A glycine, the only amino acid without a side chain, leaves a flat spot on a helix of our target, a DUF4442 domain-containing protein from Moraxellaceae. A helical minibinder of 73 residues is modelled across it. All structures and binding outcomes here are computer predictions, not measurements.

Target sequence: MMSKNLIATIVNGTKLLPASVRVRVLSTAFGKAVPMVGTAGIRYELVTPEKVICTIKNRRPMQNHIHGVHAVAMALVAETATGFVTSMNLPDGEKLVLIKSMKLEYKKVAKGDITAVATLTQTQRELIATTPKGEVTVSCIITDETGQSPVECEMIWVWVPKKRAA

Starting binder: MTQKERNEIEFQRDYRKGRRKLIRLLREFERAGRLSPEIAASLLFVFEPTAELIREQLLLTPEEVQESWNDYQ

A model of the two together, with the target as the first chain:
């Protein structure tokens, strides 16, 4: 007996909602499921099996000393988007998705809100859906309000079977 | 009392509170003419899988997660 992929189930349950309602519902639901993401106020702007877009606002609790989005908050929004798109493609609820590696290189001062766009190729999606364990380097583009990319990242996620003690 | 047991008690309290708030919100939207049957059904459907996801995460122990990680390597 295999459990359902609850993340995909929740997302599919919102398919008929108007876009703004869907974003609010998903951001609330997954902000509850991952409390740090909820505390950061990260929004799930688009969630599909091939593409996830998350945003974080440049608001005071998320700011560094020069009033920009904190470097670690930028890492969090990218980690959130890349982990979510990986999880969307799991065939059941019997896998753990774990971050293996986060590499970020900060190139310039970010302006305003931050957007992370995570994507998977069809080959990557098929691998996640059909193999019992593996890893994927998830493409993620981070942009600020000017449309520039102030940070480059490499996010490597793994999926592995859950082990449960009796 | 273990941490797992404490987490379960807190989860059950939050679950009941969340369900009451969801029902209250749906009624308020309906009275205001802002709630369609499709929106209502979607919101009600999403609540239970979200609660189940949170509960499943709380039932995993660090030891179980480490064992899965070891199995990957």
């Amino acid at each position: 007996m295999m459990s359902k992929n609850l993340i995909a189930t929740i997302v599919n349950g919102t398919k008929l909602l108007p876009a703004s309602v869907r974003v609010r519902v998903l951001s609330t639901a997954f902000g509850k499921a991952v409390p740090m993401v909820g505390t950061a106020g990260i929004r799930y702007e688009l969630v599909t099996p091939e593409k996830v877009i998350c945003t974080i606002k440049n608001r005071r609790p998320m700011q560094n000393h020069i009033h920009g989005v904190h470097a670690v908050a930028m890492a969090l929004v990218a980690e959130t988007a890349t982990g979510f798109v990986t999880s969307m493609n799991l065939p059941d609820g019997e896998k753990l998705v774990l971050i293996k590696s986060m590499k970020l290189e900060y190139k310039k001062v970010a302006k305003g809100d931050i957007t992370a766009v995570a994507t998977l190729t069809q080959t990557q999606r098929e691998l996640i859906a059909t193999t019992p364990k593996g890893e994927v380097t998830v493409s993620c583009i981070i942009t600020d309000e000017t449309g520039q990319s102030p940070v480059e990242c490499e996010m490597i996620w793994v999926w592995v079977p859950k082990k449960r003690a009796a | 009392m273990t941490q797992k047991e404490r987490n379960e008690i807190e989860f059950q309290r939050d679950y009941r509170k969340g369900r009451r708030k969801l029902i209250r919100l749906l009624r308020e939207f309906e009275r205001a003419g802002r709630l369609s049957p499709e929106i209502a059904a979607s919101l009600l459907f999403v609540f239970e899988p979200t609660a189940e996801l949170i509960r499943e995460q709380l039932l995993l122990t660090p030891e179980e997660v480490q064992e899965s990680w070891n199995d990957y390597q």

The glycine is target Gly13. The binder's second helix runs over it and the neighbouring helical surface, from Leu6 to Ala33. The binder's third helix meets the target's strands, including Leu96 and Val160, and a positively charged tail bearing Lys162, Lys163 and Arg164. Every edit is to the binder, and each mutant is built on and compared with the running best, initially the starting design.

## Mutant 1

Compared with the running best, does P49A/S68T improve predicted binding?

Prediction: Yes, it improves, and both edits are carried forward.

In the second helix, Pro49 rests on target Thr9 and Ile10, which Ala49 only grazes. In the third, Ser68 hydrogen-bonds to the target's backbone at Pro161 and Lys163, whereas Thr68 lies against target Leu96 and Val160. Removing proline may steady the helix, and threonine's methyl group may suit those nonpolar neighbours, but their effects cannot be separated.

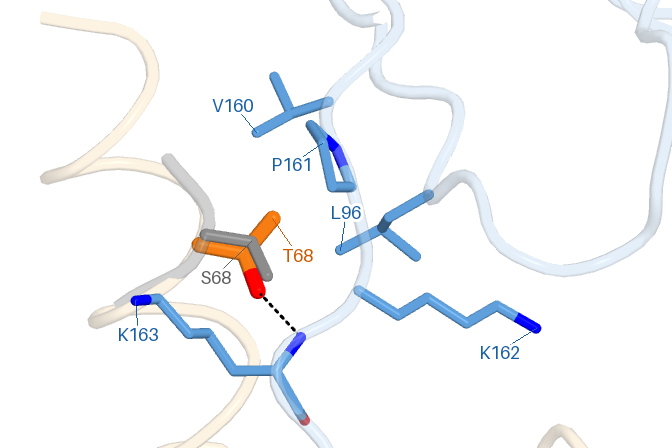
S68T near target Leu96, Val160 and Lys163, with the old side chain gray, the new one orange and target residues blue. Here and below, any dashes link polar atoms that lie close in one sampled model; the text counts only contacts that most of the models share.

## Mutant 2

Is S42G/L60F/Y72L likely to strengthen binding?

Prediction: No, it probably weakens it.

Leu72 keeps tyrosine's contact with target Val158 and Val160 but cannot hydrogen-bond to Glu135. Gly42, like serine, hardly meets the target, and may loosen the second helix. Phe60, in the binder's loop, gains contact with target Lys162, yet the combination loses ground.

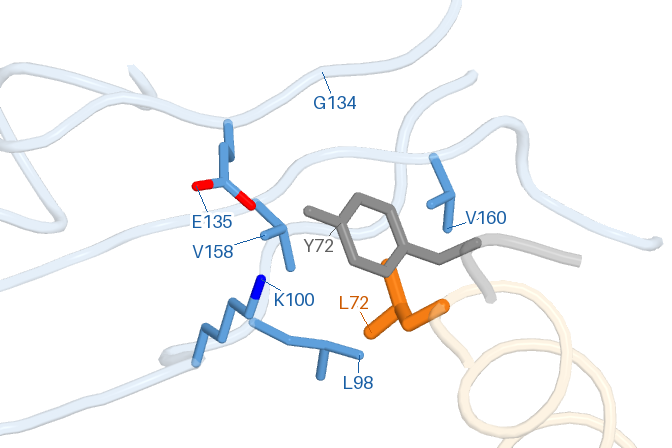
Y72L near target Glu135, Val158 and Val160.

## Mutant 3

Good or bad for predicted binding: V46Y/E67Q?

Prediction: Very bad.

The model cannot place this binder reliably, so the new contacts are unknown. In the running best, Val46 nestles against target Gly13 and Val25, while Glu67 only brushes target Lys163. A tyrosine ring may be too large where the helices approach so closely.

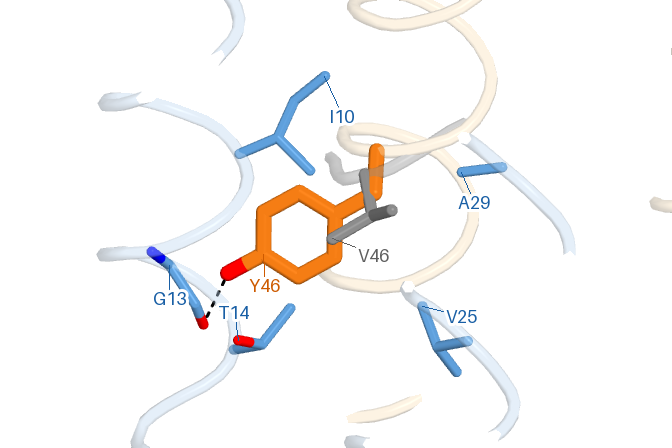
V46Y near target Gly13, Thr14 and Val25.

## Mutant 4

Is E38Y/D71Y/Y72K an upgrade?

Prediction: No, a large downgrade.

Asp71 forms a salt bridge with target Lys163; Tyr71 touches that lysine but cannot pair with its charge. Lys72 gives up tyrosine's hold on target Val158, Val160 and Glu135. Position 38 has no lasting contact either way, so the damage probably arises at the end of the third helix.

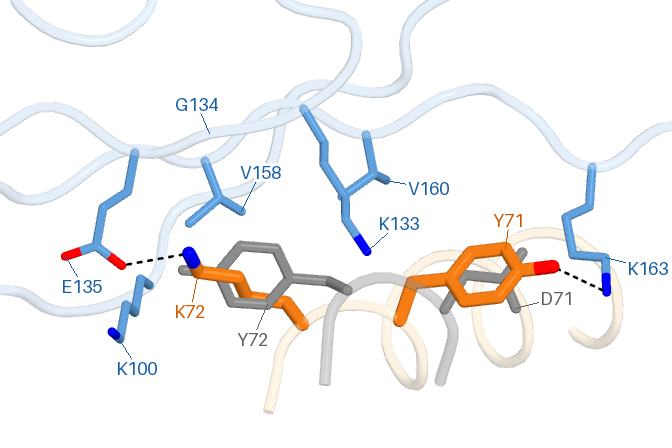
Y72K and D71Y near target Glu135, Val158, Val160 and Lys163.

## Mutant 5

Does L43M/E52M bind better than the running best in the model?

Prediction: No, binding declines.

Binder Leu43 lies against target Leu17, a good nonpolar match, while the more flexible Met43 merely skims target Val25. Met52 touches target Leu6 just as glutamate does, so the greasier side chain finds no new partner.

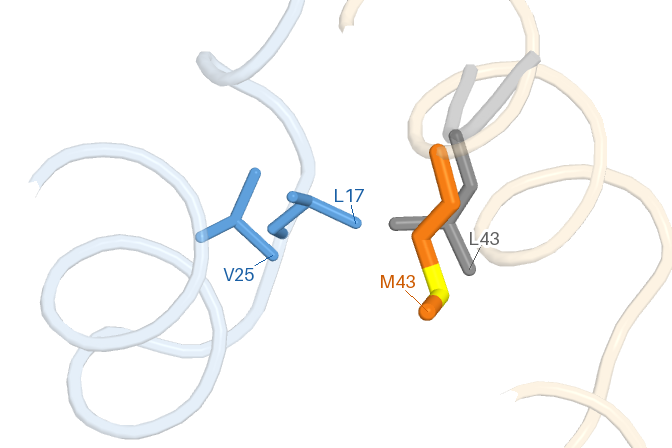
L43M near target Leu17 and Val25.

## Mutant 6

Is tighter binding likely with L53E/E56D/E64A?

Prediction: No, it is probably weaker.

Leu53 spans target Leu6, Ile10 and Ala33. Glu53 keeps only Leu6 and brings a charge to a nonpolar patch, the likeliest cost. Asp56 retains the salt bridge to target Arg164 and adds one to Lys162, without rescuing the mutant. Position 64 stays at the fringe of the target's tail.

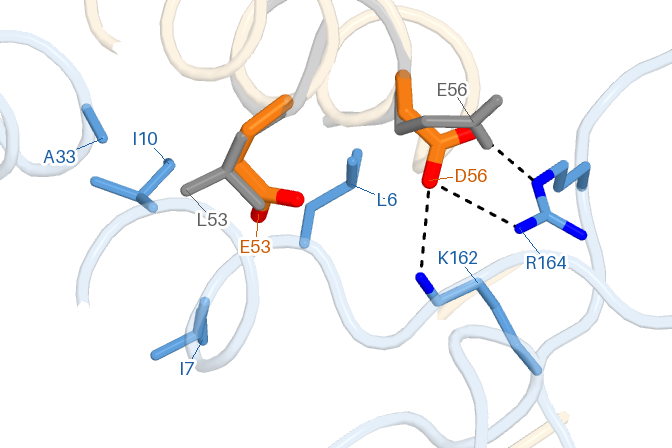
L53E and E56D near target Leu6, Ile10, Ala33, Lys162 and Arg164.

## Mutant 7

V46W/E52M/T68Y: good or bad for modelled binding?

Prediction: Bad, by a wide margin.

Trp46 leaves target Gly13 for Thr14, Thr28 and Ala29, and hydrogen-bonds to the backbone of Val25. Tyr68 extends threonine's reach to target Lys162 and Lys163, and Met52 stays on target Leu6. These added contacts do not explain the loss, though bulky rings may prevent the helices from seating closely.

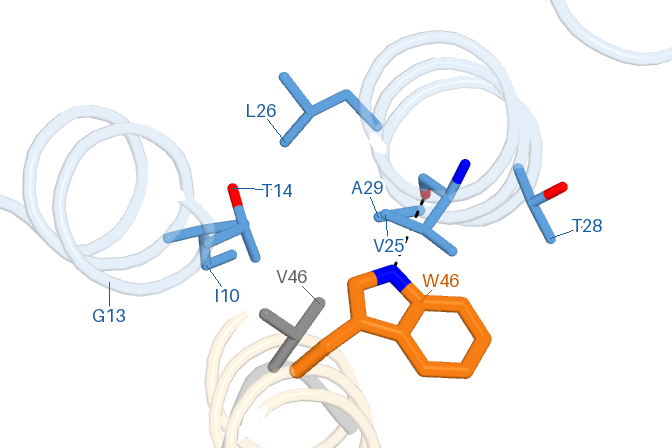
V46W near target Gly13, Thr14, Val25 and Ala29.

## Mutant 8

Would V46P/E56Q/D71K be an upgrade?

Prediction: No, a steep downgrade.

Pro46 trades target Gly13 and Val25 for Thr14 and may distort the second helix; binder Leu53 also slips off target Ile10 and Ala33. Gln56 loses the salt bridge to target Arg164. Lys71 puts a positive charge beside target Lys163, presumably turning attraction into repulsion.

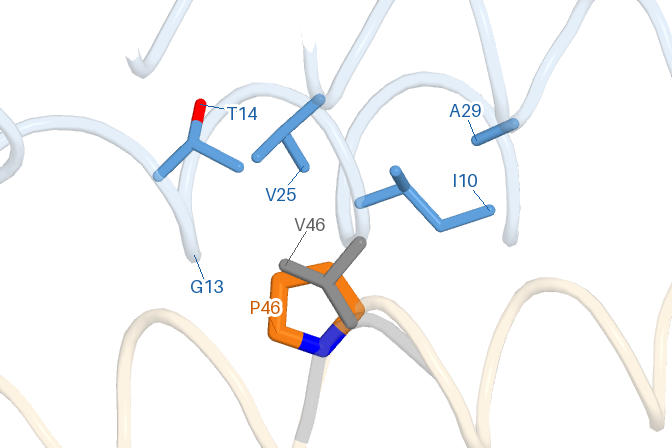
V46P near target Gly13, Thr14 and Val25.

## Mutant 9

Against the running best, does S42Q/E52N improve computed binding?

Prediction: No, it declines sharply.

Gln42 reaches further than serine, resting on target Leu16 and Leu17 and hydrogen-bonding to the backbone of Leu16. Asn52 still touches target Leu6. However, binder Val46 loses target Gly13. The longer side chain may shift the helix, or asparagine, a poor helix former, may unsettle it.

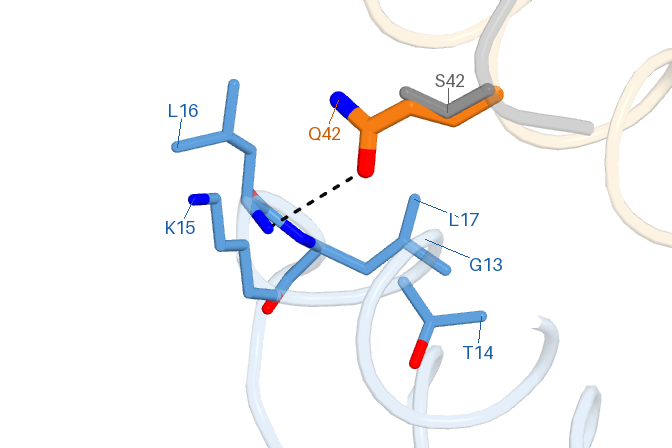
S42Q near target Gly13, Leu16 and Leu17.

## Mutant 10

Is I54A/V65M/E67M likely to strengthen binding?

Prediction: No, it probably weakens it greatly.

Ile54 covers target Lys32 and Ala33, which alanine seems too short to reach. The second helix also loses contacts with target Ile10, Gly13 and Leu17, suggesting that its whole seating suffers. In the third helix, Met65 keeps valine's contact with target Leu96 and Met67 leans on target Lys163, without making up the difference.

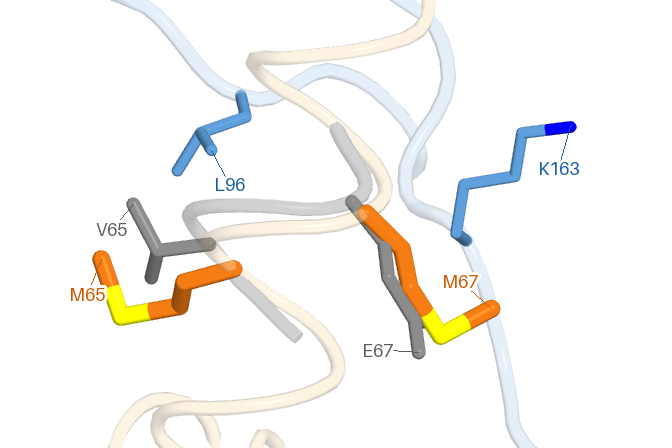
V65M and E67M near target Leu96 and Lys163.

## Mutant 11

Good or bad for predicted binding: L53I/E64D?

Prediction: Bad.

Isoleucine is as nonpolar as leucine but branches closer to the backbone. Ile53 keeps target Leu6 and loses Ile10 and Ala33, as Glu53 does, so shape appears to matter here. The shorter Asp64 drops glutamate's faint contact with the target's tail.

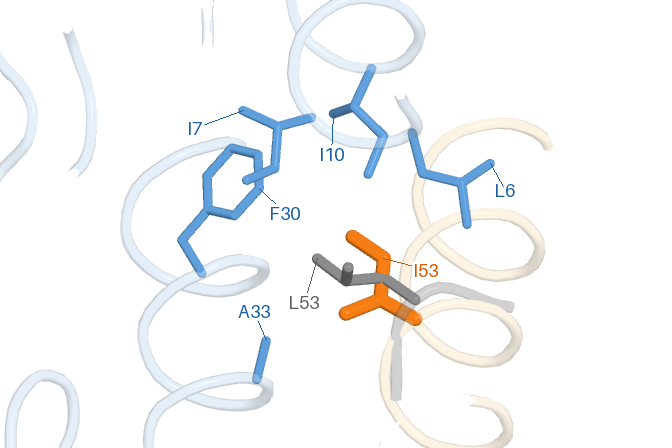
L53I near target Leu6, Ile10 and Ala33.

## Mutant 12

Is I39L/F45W/T50Y an upgrade?

Prediction: No, a downgrade.

Phe45 lies over target Thr9 and Gly13, but the larger Trp45 finds no stable contact. Tyr50 adds target Ile10 to threonine's contact with Ala29, while binder Leu53 loses Ile10 and Ala33, perhaps crowded out. Leu39 keeps target Leu17 and adds Leu16.

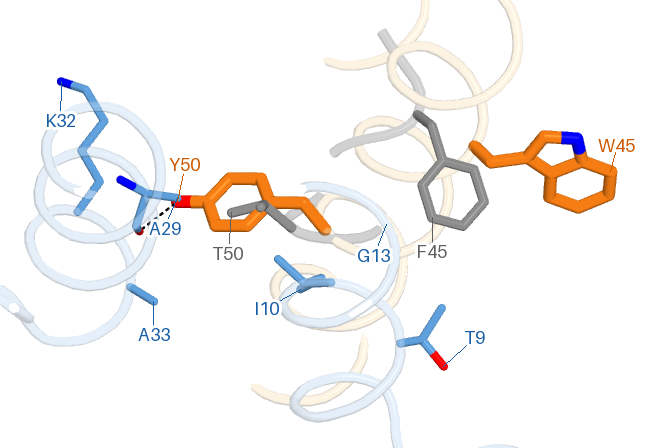
T50Y and F45W near target Thr9, Ile10, Gly13 and Ala29.

## Mutant 13

Compared with the running best, does V46I/E56Q/E64D improve predicted binding?

Prediction: No, binding is on a par, and the running best stays.

Ile46 preserves valine's contacts with target Gly13 and Val25 and adds Thr14, so a slightly larger branched side chain seems to fit. Gln56 forfeits the salt bridge to target Arg164, and Asp64 leaves the tail. Unless isoleucine offsets them, these losses cost little, which points to the other edits in mutants 8 and 11.

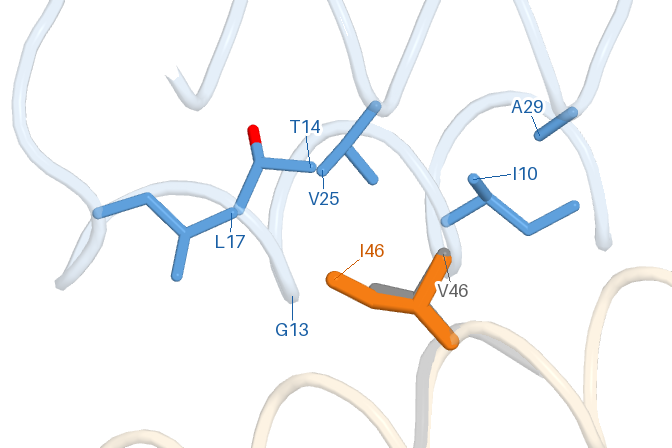
V46I near target Gly13, Thr14 and Val25.

## Mutant 14

Is stronger binding likely with E8D/L60F/P62D?

Prediction: Yes, likely, and this becomes the running best.

Leu60 only grazes target Leu96, whereas Phe60 settles against both Leu96 and Lys162, whose long carbon chain can support a ring. Positions 8 and 62 have no lasting target contact before or after, though Asp62 may stabilise the start of the third helix or favor the positive tail from a distance. Binder Tyr72 loses its hydrogen bond to target Glu135, so that bond seems dispensable. Phe60 is a plausible contributor, but it is never tested alone and also appears in the weaker mutant 2.

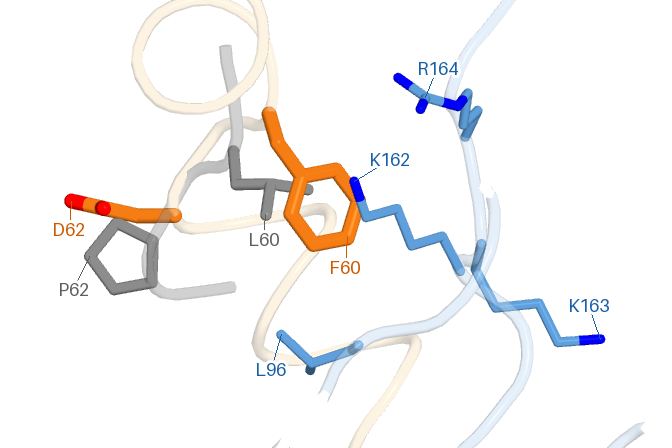
L60F and P62D near target Leu96, Lys162 and Arg164.

## Mutant 15

F45M/F60K: good or bad for modelled binding?

Prediction: Very bad.

Lys60 gives up the ring's contacts with target Leu96 and Lys162 and sets a like charge beside that lysine. Met45 keeps target Gly13 but loses Thr9, and binder Val46 loses target Val25. Both repulsion and poorer packing could contribute.

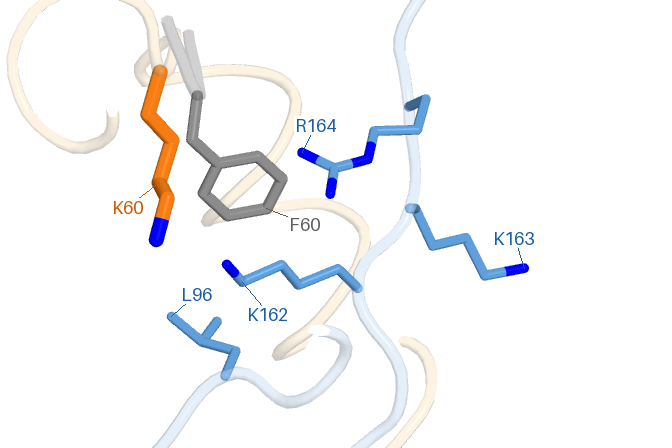
F60K near target Leu96 and Lys162.

## Mutant 16

Would V46F/A49M/E64Y be an upgrade?

Prediction: No, a major downgrade.

No dependable binding arrangement emerges, so only the old contacts can guide us. Val46 sits on target Gly13 and Val25, Ala49 skims target Thr9 and Ile10, and Glu64 now lies along the target's tail, hydrogen-bonding to the backbone of Ala165. All the replacements are bulkier, and a ring at position 46 again accompanies a large loss.

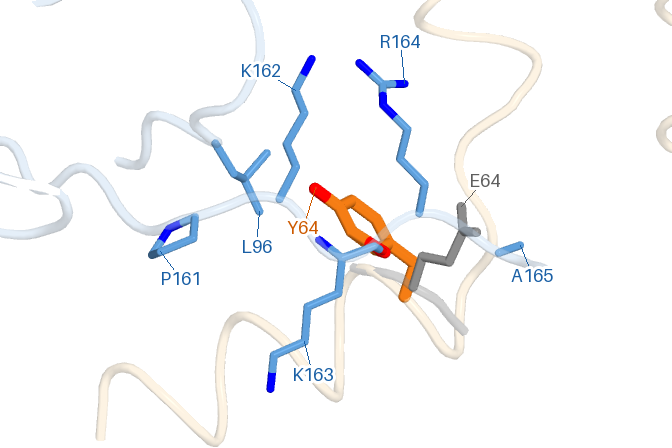
E64Y near target Lys163, Arg164 and Ala165.

## Mutant 17

Does Q57E/D71N/Y72F bind better than the running best in the model?

Prediction: No, binding falls steeply.

Gln57 hydrogen-bonds to the backbone of target Ala33, a contact Glu57 loses, probably because it lacks the amide donor. Asn71 resembles aspartate in shape but cannot form the salt bridge to target Lys163. Phe72 stays on target Val158 and Val160, making the lost polar contacts the likelier cause.

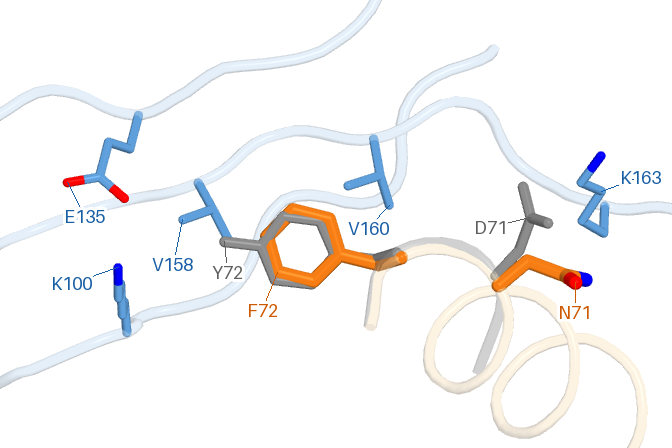
Y72F and D71N near target Val158, Val160 and Lys163.

## What this target wants

The best design overall is mutant 14, which carries E8D/P49A/L60F/P62D/S68T and is predicted to bind far better than the start.

Final binder: MTQKERNDIEFQRDYRKGRRKLIRLLREFERAGRLSPEIAASLLFVFEATAELIREQLLFTDEEVQETWNDYQ

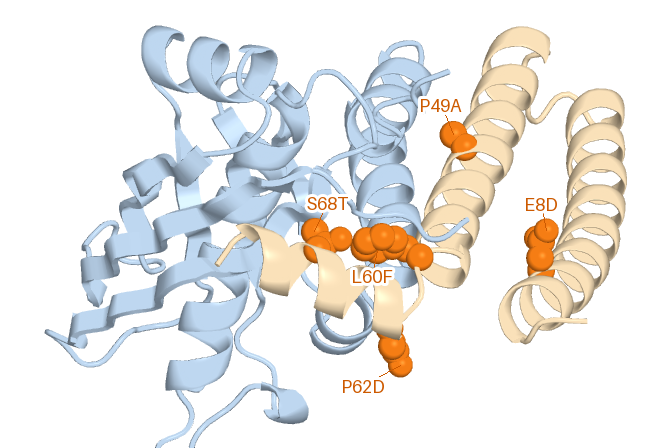
The final complex, with the target pale blue, the binder pale orange and side chains that differ from the start as orange spheres.

Because edits always come in groups, each positional preference is an inference. On the target's helical face, the predictions favor a close, nonpolar fit. Binder position 46 suits valine or isoleucine over target Gly13 and Val25, with Phe45 alongside and a small Ala49 nearby. Binder Leu53 spans target Leu6, Ile10 and Ala33, Ile54 covers Lys32 and Ala33, and Gln57 supplies a backbone hydrogen bond. Binder Ile39 and Leu43 hold target Leu17.

On the strands and tail, the predictions favor nonpolar packing bordered by negative charge. Binder Phe60 and Thr68 meet target Leu96, Trp69 meets Leu98, and an aromatic ring at 72 covers Val158 and Val160. Binder Asp71 pairs with target Lys163, and every mutant replacing it fares far worse; the salt bridge from binder Glu56 looks less important.

The predictions argue against aromatic rings or proline at binder position 46, reshaping Leu53, shortening Ile54, and placing lysines beside the target's positive tail. They favor keeping the second helix closely seated over adding contacts with larger side chains.